# Diphthamide biosynthesis protein 3 and a nanobody: a series of mutants

The target is diphthamide biosynthesis protein 3.

Target sequence: MSVFHDEVEIEDFEYDEETETYSYPCPCGDRFLITREDLENGEDVATCPSCSLIVRVIYDQEQFVCGEVVSAPTSKELVKC

Starting nanobody, numbered sequentially along the chain: QVQLQESGGGLVQPGGSLRLSCAASGRISDIRWTSWFRQAPGKEREFVAVAYVKGGSTFYADSVQGRFTVSRDDAKNTVYLQMNSLKPEDTAVYYCAILGRDEHHRHEWYWGQGTQVTVSS

Predicted structure:
């Protein structure tokens, strides 16, 4: 059973437009990863490919539920598909 | 700016103990994680331990589990690594690392200069 080790807001993740992947530094020296598609599907766990650590991603799911998703989730406005 | 200063390293016999300290100074906010890493000669830097600020949880590399203990003193903004039952393979430069925001509000890893730990008879 995986245990959440910390909660990180999505605004603190670095976003790569080519892969559509959010990343955040892992204590192990690699990075936690979660994709835009994962967020749109309601996922809130970013995983590290090099270790068993995870973080819970804190984000406004309504920003990722619709078809006009903004890449920088700093807006408070709801974006619908 | 953020400054980290490690102390407490030295020469110790196998089976001995050392306590490392890491004091953070300067303007840093939103500290998420405080970690210890080490690097032995000719090897890559490896993770040792992390303390999560929220919730107080800790996590250790398998090689040190049960022998090392990380702790924090929030009032002093200081992190400790208690190392017991030391072995020659623990010989390395130990680095303190903190993930937090600087005065420019960016989340970054901040590293100390390292402190040498040598376990030898």
């Amino acid at each position: 059973m995986s245990v959440f080790h910390d909660e990180v807001e999505i605004e603190d993740f670095e976003y790569d437009e080519e892969t559509e992947t959010y990343s955040y530094p892992c204590p192990c020296g690699d990075r936690f990863l979660i994709t835009r598609e994962d967020l749109e599907n309601g996922e809130d766990v970013a995983t590290c490919p090099s270790c068993s650590l995870i973080v819970r991603v804190i984000y406004d799911q309504e920003q990722f539920v619709c078809g006009e998703v903004v890449s920088a989730p700093t807006s408070k406005e709801l974006v619908k598909c | 700016q953020v400054q980290l200063q490690e102390s407490g390293g030295g020469l110790v016999q196998p089976g001995g103990s050392l306590r490392l300290s890491c004091a953070a100074s300067g303007r840093i906010s939103d500290i998420r994680w405080t970690s210890w890493f080490r690097q032995a000669p000719g090897k890559e830097r490896e993770f040792v331990a992390v303390a999560y600020v929220k919730g107080g949880s800790t996590f250790y590399a398998d090689s040190v589990q049960g022998r090392f203990t990380v702790s924090r003193d929030d009032a002093k903004n200081t992190v400790y690594l208690q190392m017991n039952s030391l072995k020659p393979e623990d010989t390395a430069v130990y680095y303190c690392a903190i993930l937090g925001r600087d005065e420019h509000h960016r989340h970054e890893w901040y590293w100390g200069q390292g402190t040498q730990v040598t376990v030898s008879s």

The structures and the binding outcomes described here all come from computation; none was measured in an experiment.

## 1. Y52F with H107Y

This mutant carried two mutations, Y52F in CDR2 and H107Y in CDR3, and was predicted to leave binding essentially unchanged. The template therefore stayed as it was. In the starting design, Y52 lay at the edge of the interface, with only slight contact to the target's H5 and D6. F52 packed against H5 and P27 instead. H107 had packed on the target's D12 and hydrogen-bonded to Y24; Y107 still reached both residues, but through packing alone. One plausible reading is that better packing at 52 offset the lost hydrogen bond at 107, though the pair cannot be separated here.

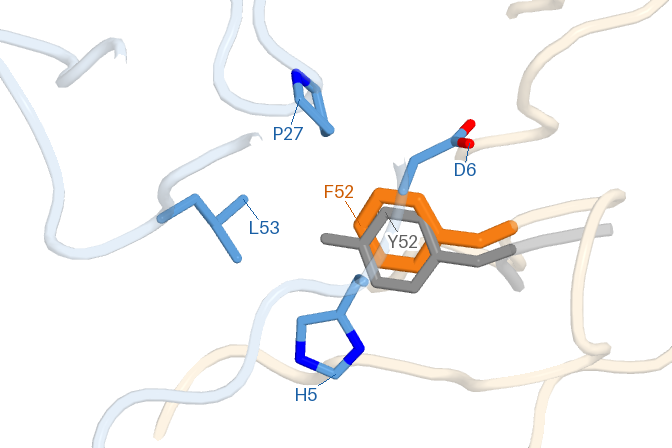
Close-up of Y52F near the target's H5, D6, P27 and L53, with the old side chain in gray, the new one in orange and the target's residues in blue. Only one of the repeated predictions is pictured each time, with dashes for its possible hydrogen bonds; the text follows the consensus of the predictions, so the two can differ.

## 2. W33Y

W33Y, a single mutation in CDR1, was predicted to strengthen binding, and the mutant became the new template. W33 had hydrogen-bonded to the target's D6 and packed across D6, Y24, P27, F32 and V55. Y33 gave up that broad spread for a tighter set of contacts: its side chain hydrogen-bonded to the backbone of P25 and packed on P25, C26 and P27. Nearby, the binder's Y52 now packed on P27, and S57 hydrogen-bonded to H5. The likely reason is that tyrosine combines an aromatic ring, which suits a proline-rich surface, with a hydroxyl that can satisfy the backbone there.

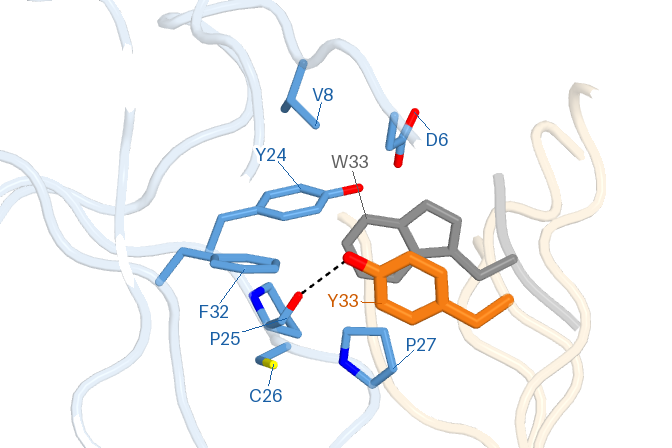
Close-up of W33Y with the target's D6, V8, Y24, P25, C26, P27 and F32.

## 3. L99I

L99I, in CDR3, was predicted to weaken binding, so the template was kept. L99 packed on the target's Y24 and P25. For the isoleucine mutant the model settled on no reliable arrangement, which leaves no new contacts to compare. The two side chains are equally greasy and equal in size, differing only in where they branch, so the result may mean that this position is sensitive to shape. That is an inference from the chemistry, not something the contacts show.

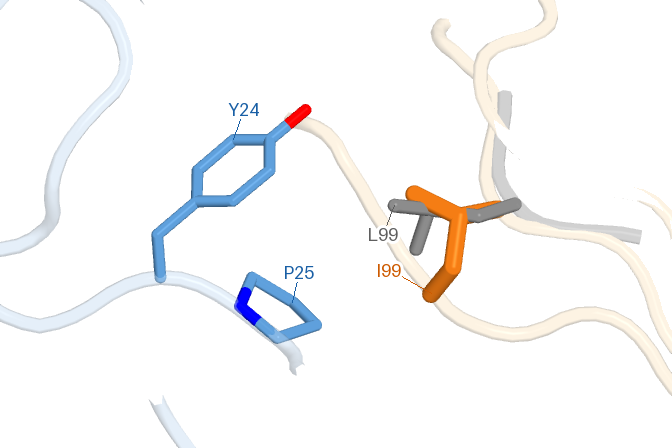
Close-up of L99I beside the target's Y24 and P25.

## 4. K54R

K54R, in CDR2, was predicted to strengthen binding and gave a new template. K54 had only grazed the target's H5 and E7. R54 made a side-chain hydrogen bond to the backbone of E7 and a salt bridge with E9. There was a cost elsewhere, as the binder's R32 lost a salt bridge with D6. Both side chains are positively charged, so charge alone does not account for the gain; arginine's longer, flatter head, able to form several hydrogen bonds, probably made better use of this acidic strand.

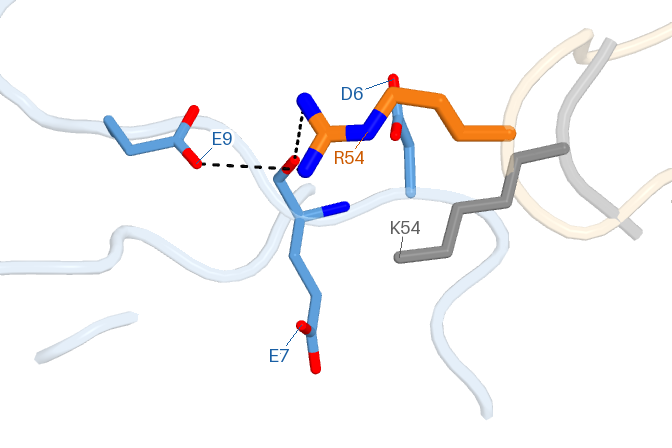
Close-up of K54R with the target's D6, E7 and E9.

## 5. S57K

S57K, also in CDR2, was predicted to weaken binding by a large margin, and the template did not change. S57 hydrogen-bonded to the target's H5 and packed against it. K57 kept only marginal contact with F4 and H5. In this setting the longer, charged side chain seems to have given up serine's hydrogen bond without finding a partner of its own.

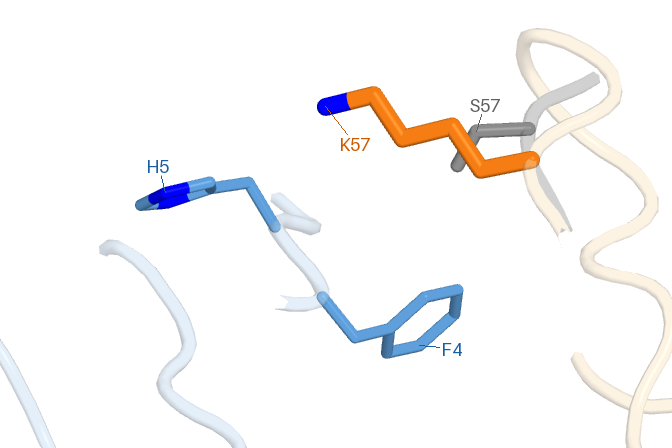
Close-up of S57K near the target's F4 and H5.

## 6. L99A

L99A returned to the CDR3 position that sits on the target's Y24 and P25, and it was predicted to weaken binding greatly. The template was retained. As with isoleucine, the model gave no trustworthy placement, so the contacts cannot explain the drop. Alanine is much smaller than leucine, and the simplest inference is that it leaves too little greasy surface to cover Y24 and P25.

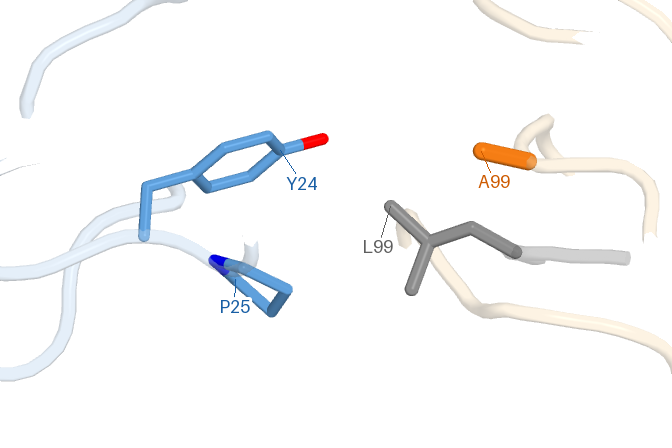
Close-up of L99A beside the target's Y24 and P25.

## 7. G55L with H105G

This mutant combined G55L in CDR2 with H105G in CDR3. It was predicted to strengthen binding, and both mutations were carried into the new template. G55 had made no steady contact with the target, whereas L55 packed on H5 and D6. Position 105 touched nothing consistently either before or after, although the neighboring R106 lost its packing on the target's E14. The new contacts at 55 make added hydrophobic surface a reasonable explanation, but the two mutations were never tested apart, so the credit remains shared.

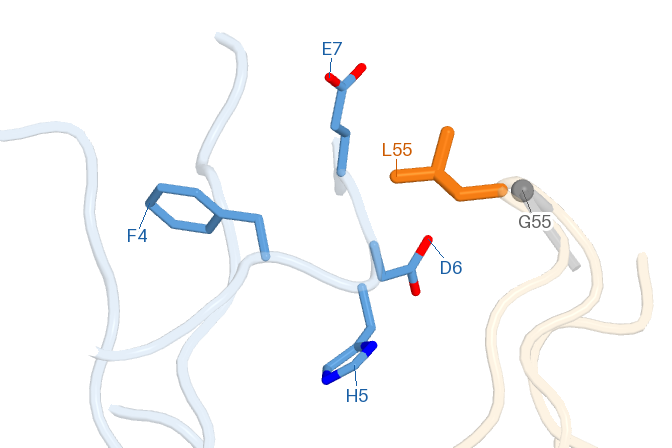
Close-up of G55L with the target's F4, H5, D6 and E7.

## 8. R32Q

R32Q, in CDR1, was predicted to weaken binding severely, and the template stood. R32 formed salt bridges with the target's E9 and D12. Q32 hydrogen-bonded to Y24 instead, and losses spread to other binder residues: R54 no longer bridged to E9, and L99 no longer packed on Y24. Glutamine is polar but uncharged, so it probably could not replace a positive charge set between two acids.

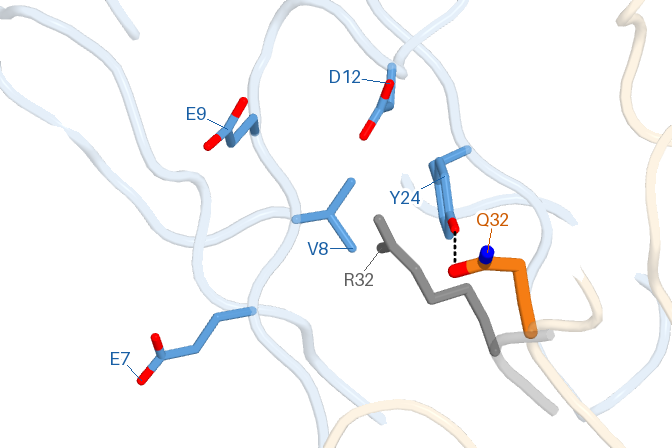
Close-up of R32Q with the target's E7, V8, E9, D12 and Y24.

## 9. L99H

L99H placed an aromatic, more polar side chain at the CDR3 position facing the target's Y24 and P25. It was predicted to weaken binding by a wide margin, and the template was unchanged. The model again offered no dependable pose, so there is no contact-level account of the loss. Histidine's polarity may simply suit this spot less well than leucine's plain hydrocarbon.

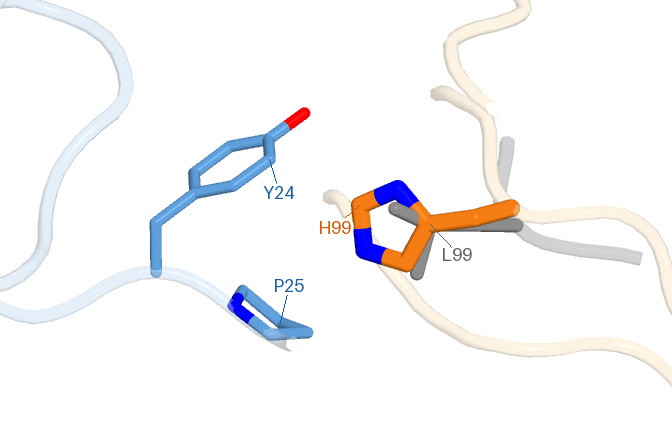
Close-up of L99H beside the target's Y24 and P25.

## 10. Y52F with S57K

Two CDR2 mutations, Y52F and S57K, were made together. The mutant was predicted to strengthen binding and became the template. Y52 already packed on the target's H5, D6 and P27; F52 kept those contacts and added L53. S57 had hydrogen-bonded to H5 and packed on it. K57 kept the packing, and its side chain now hydrogen-bonded to the backbone of S2 and F4.

S57K had fared very differently on its own, but that was before L55 was in place as well as without F52. Either neighbor, or both, may have mattered. What the contacts do show is that the lysine now had partners it had previously lacked.

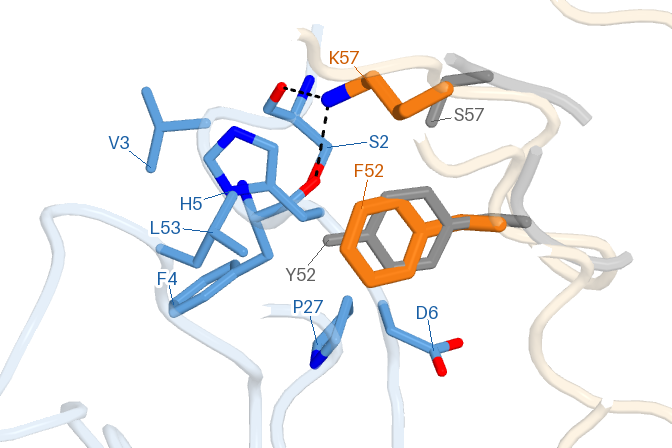
Close-up of Y52F and S57K with the target's S2, V3, F4, H5, D6, P27 and L53.

## 11. L99H

L99H was made again, this time on the newer template, and was once more predicted to weaken binding greatly. The template held. Here the model did place the side chain: H99 kept leucine's packing on the target's Y24 and P25 and even added a hydrogen bond to Y24. The binder's Y33, however, lost its packing on P25 and C26, and R54 lost its packing on E7. The direct contacts at 99 do not explain the result, though the disturbance around them may be part of it.

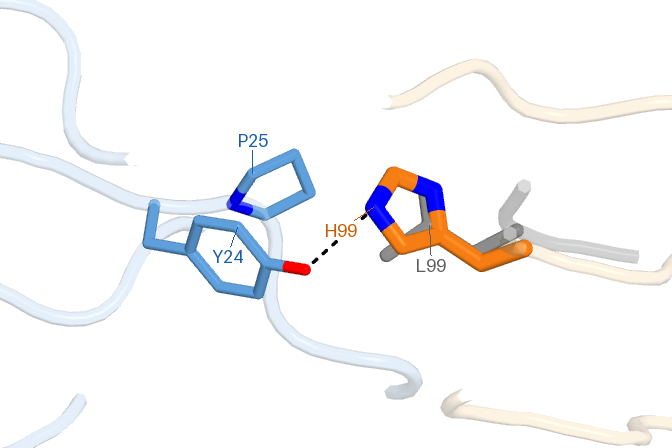
Close-up of L99H, made on the newer template, beside the target's Y24 and P25.

## 12. Y33F with F52I

This mutant paired Y33F in CDR1 with F52I in CDR2. It was predicted to weaken binding by a large margin, leaving the template in place. F33 lacked the hydroxyl, and with it the hydrogen bond to the backbone of the target's P25; it packed on Y24 and P27. I52 kept only H5 out of phenylalanine's contacts with H5, D6, P27 and L53. R54 also exchanged its salt bridge with E9 for one with D6. Losing a hydroxyl at one site and an aromatic ring at the other could both have hurt, and this mutant cannot say which mattered more.

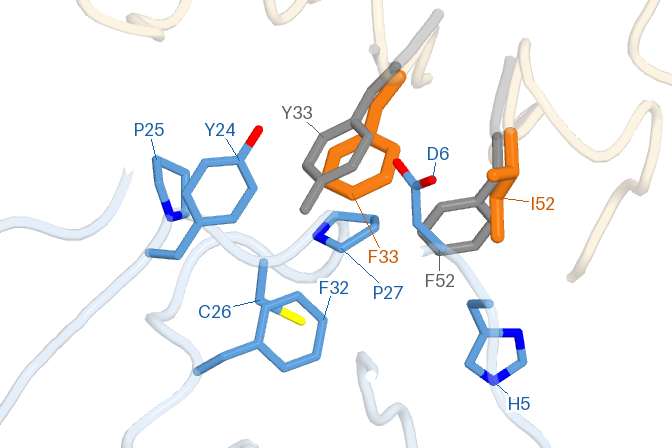
Close-up of Y33F and F52I with the target's H5, D6, Y24, P25, C26, P27 and F32.

## 13. R32G with S35A

R32G and S35A, both in CDR1, were predicted to weaken binding severely, and the template was kept. R32 had bridged to the target's E9 and D12, while G32 had no side chain to do so and only skirted D6. S35 had made slight contact with P27, and A35 made none that lasted. With so little at stake at 35, the missing charge at 32 is the likelier cause, although the two mutations were not separated.

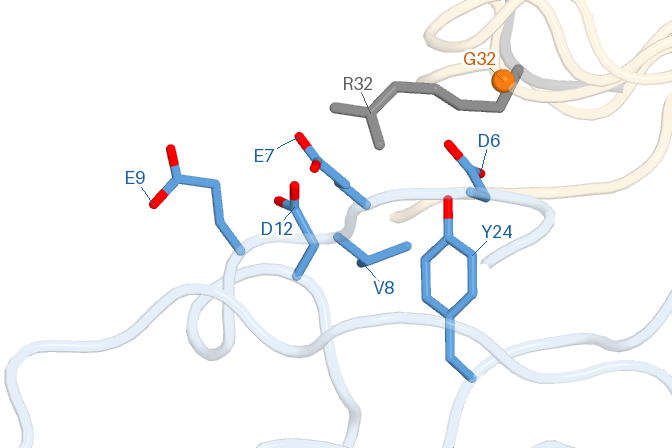
Close-up of R32G with the target's D6, E7, V8, E9, D12 and Y24.

## 14. F52I with H107Y

F52I in CDR2 and H107Y in CDR3 were combined, and the mutant was predicted to weaken binding greatly. The template remained. I52 packed on the target's F4 and D6 but lost H5, P27 and L53. Y107 kept the packing on D12 and Y24 without histidine's hydrogen bond to Y24. Elsewhere, R32 lost its salt bridge with E9, and Y33 lost its contacts with P25. H107Y had been tolerated earlier alongside Y52F, which points toward the loss of the ring at 52, but the templates differed and the inference is not secure.

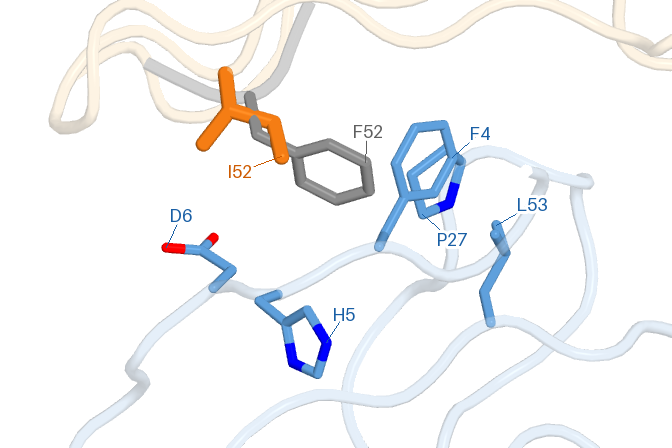
Close-up of F52I with the target's F4, H5, D6, P27 and L53.

## 15. F52G

F52G, a single mutation in CDR2, was predicted to weaken binding by a wide margin, so the template did not move. F52 had packed on the target's H5, D6, P27 and L53; G52 did little more than brush H5. Y33 shifted toward H5 and D6 and lost P25, and K57 lost its hydrogen bond to the backbone of F4. Removing the whole side chain probably left a gap that its neighbors could not fill.

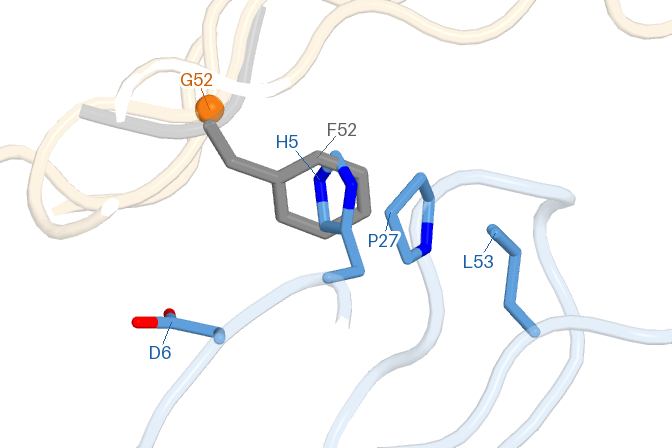
Close-up of F52G with the target's H5, D6, P27 and L53.

## 16. R32F with Y33F

R32F and Y33F, adjacent in CDR1, were predicted together to weaken binding, and the template stayed. F32 lost both salt bridges, with the target's E9 and D12, and made only faint contact with D6, D12 and Y24. F33 still packed on C26 and P27 but lost the hydrogen bond to the backbone of P25. A neutral ring is a poor match for acidic neighbors, which may explain part of the loss; the share due to Y33F is unknown.

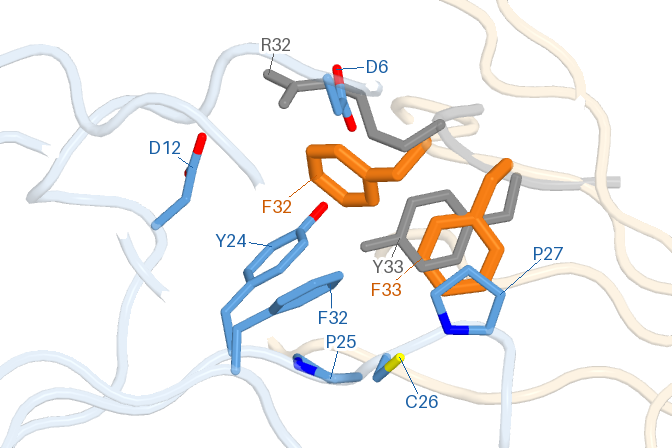
Close-up of R32F and Y33F with the target's D6, D12, Y24, P25, C26, P27 and F32.

## 17. R101Y with H107F

Two CDR3 mutations, R101Y and H107F, were predicted in combination to weaken binding. The template was not replaced. R101 had a salt bridge with the target's D12, which Y101 reduced to a hydrogen bond. H107 had packed on D12 and Y24 and hydrogen-bonded to Y24; F107 packed on Y24 and P25 with no hydrogen bond. R32 also lost its salt bridge with E9, and L99 its packing on Y24. The likely theme is polar and charged contacts given up around D12 and Y24, with no way to divide the blame.

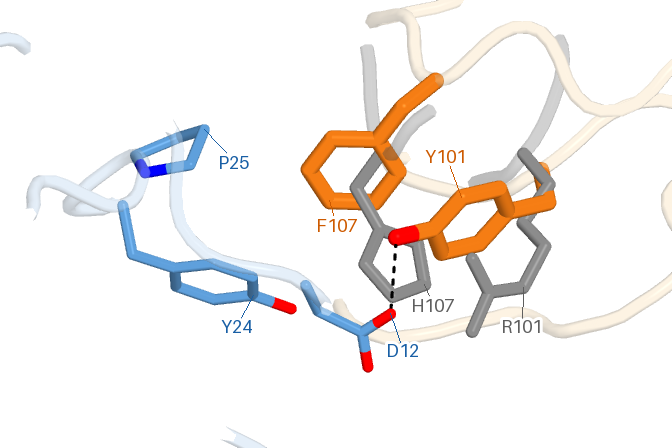
Close-up of R101Y and H107F with the target's D12, Y24 and P25.

## The best design

The best design was the template from the mutant that joined Y52F and S57K. It carries W33Y, Y52F, K54R, G55L, S57K and H105G, and its predicted binding is far stronger than that of the starting nanobody.

Final nanobody sequence: QVQLQESGGGLVQPGGSLRLSCAASGRISDIRYTSWFRQAPGKEREFVAVAFVRLGKTFYADSVQGRFTVSRDDAKNTVYLQMNSLKPEDTAVYYCAILGRDEHGRHEWYWGQGTQVTVSS

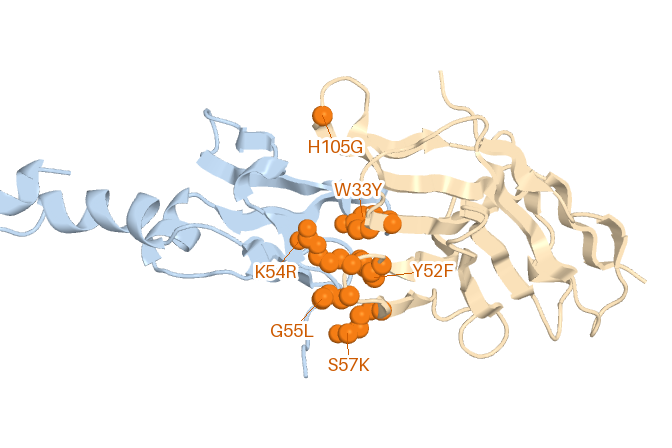
The whole final complex, with the target in pale blue, the binder in pale orange and the side chains that differ from the start as orange spheres.

## What this target wants from a binder

The predictions favor a binder that brings positive charge to the target's acidic residues and greasy or aromatic side chains to the surface around Y24, P25, C26 and P27.

Position 32 should keep its arginine, facing E9 and D12: glutamine alone was costly, and glycine and phenylalanine did poorly in combination. Arginine was also preferred over lysine at 54, where it meets E7 and E9. R101 probably helps through D12, but it was changed only together with H107.

Position 99 called for leucine specifically. Isoleucine, alanine and histidine all lost ground, so both size and character seem to matter. At 33, tyrosine outdid tryptophan; phenylalanine was present only in weaker double mutants, so the value of the hydroxyl is likely but not isolated. Position 52 needs a sizeable side chain, since glycine failed alone. Phenylalanine looks best there, with isoleucine disfavored only in pairs.

Two lessons depend on context. Lysine at 57 was harmful by itself on an earlier template yet part of an improvement later, so it should be judged along with its neighbors at 52 and 55. Leucine at 55 looks useful for covering H5 and D6, but it arrived with H105G. Histidine at 107 is a sensible default, as tyrosine brought no gain and phenylalanine appeared only in a weaker pair.

The main things to avoid are removing charge opposite the acidic residues, trimming or reshaping L99, and emptying position 52. F47, F59 and W109 also touch the target in the final model, but they were never varied, so their importance remains untested.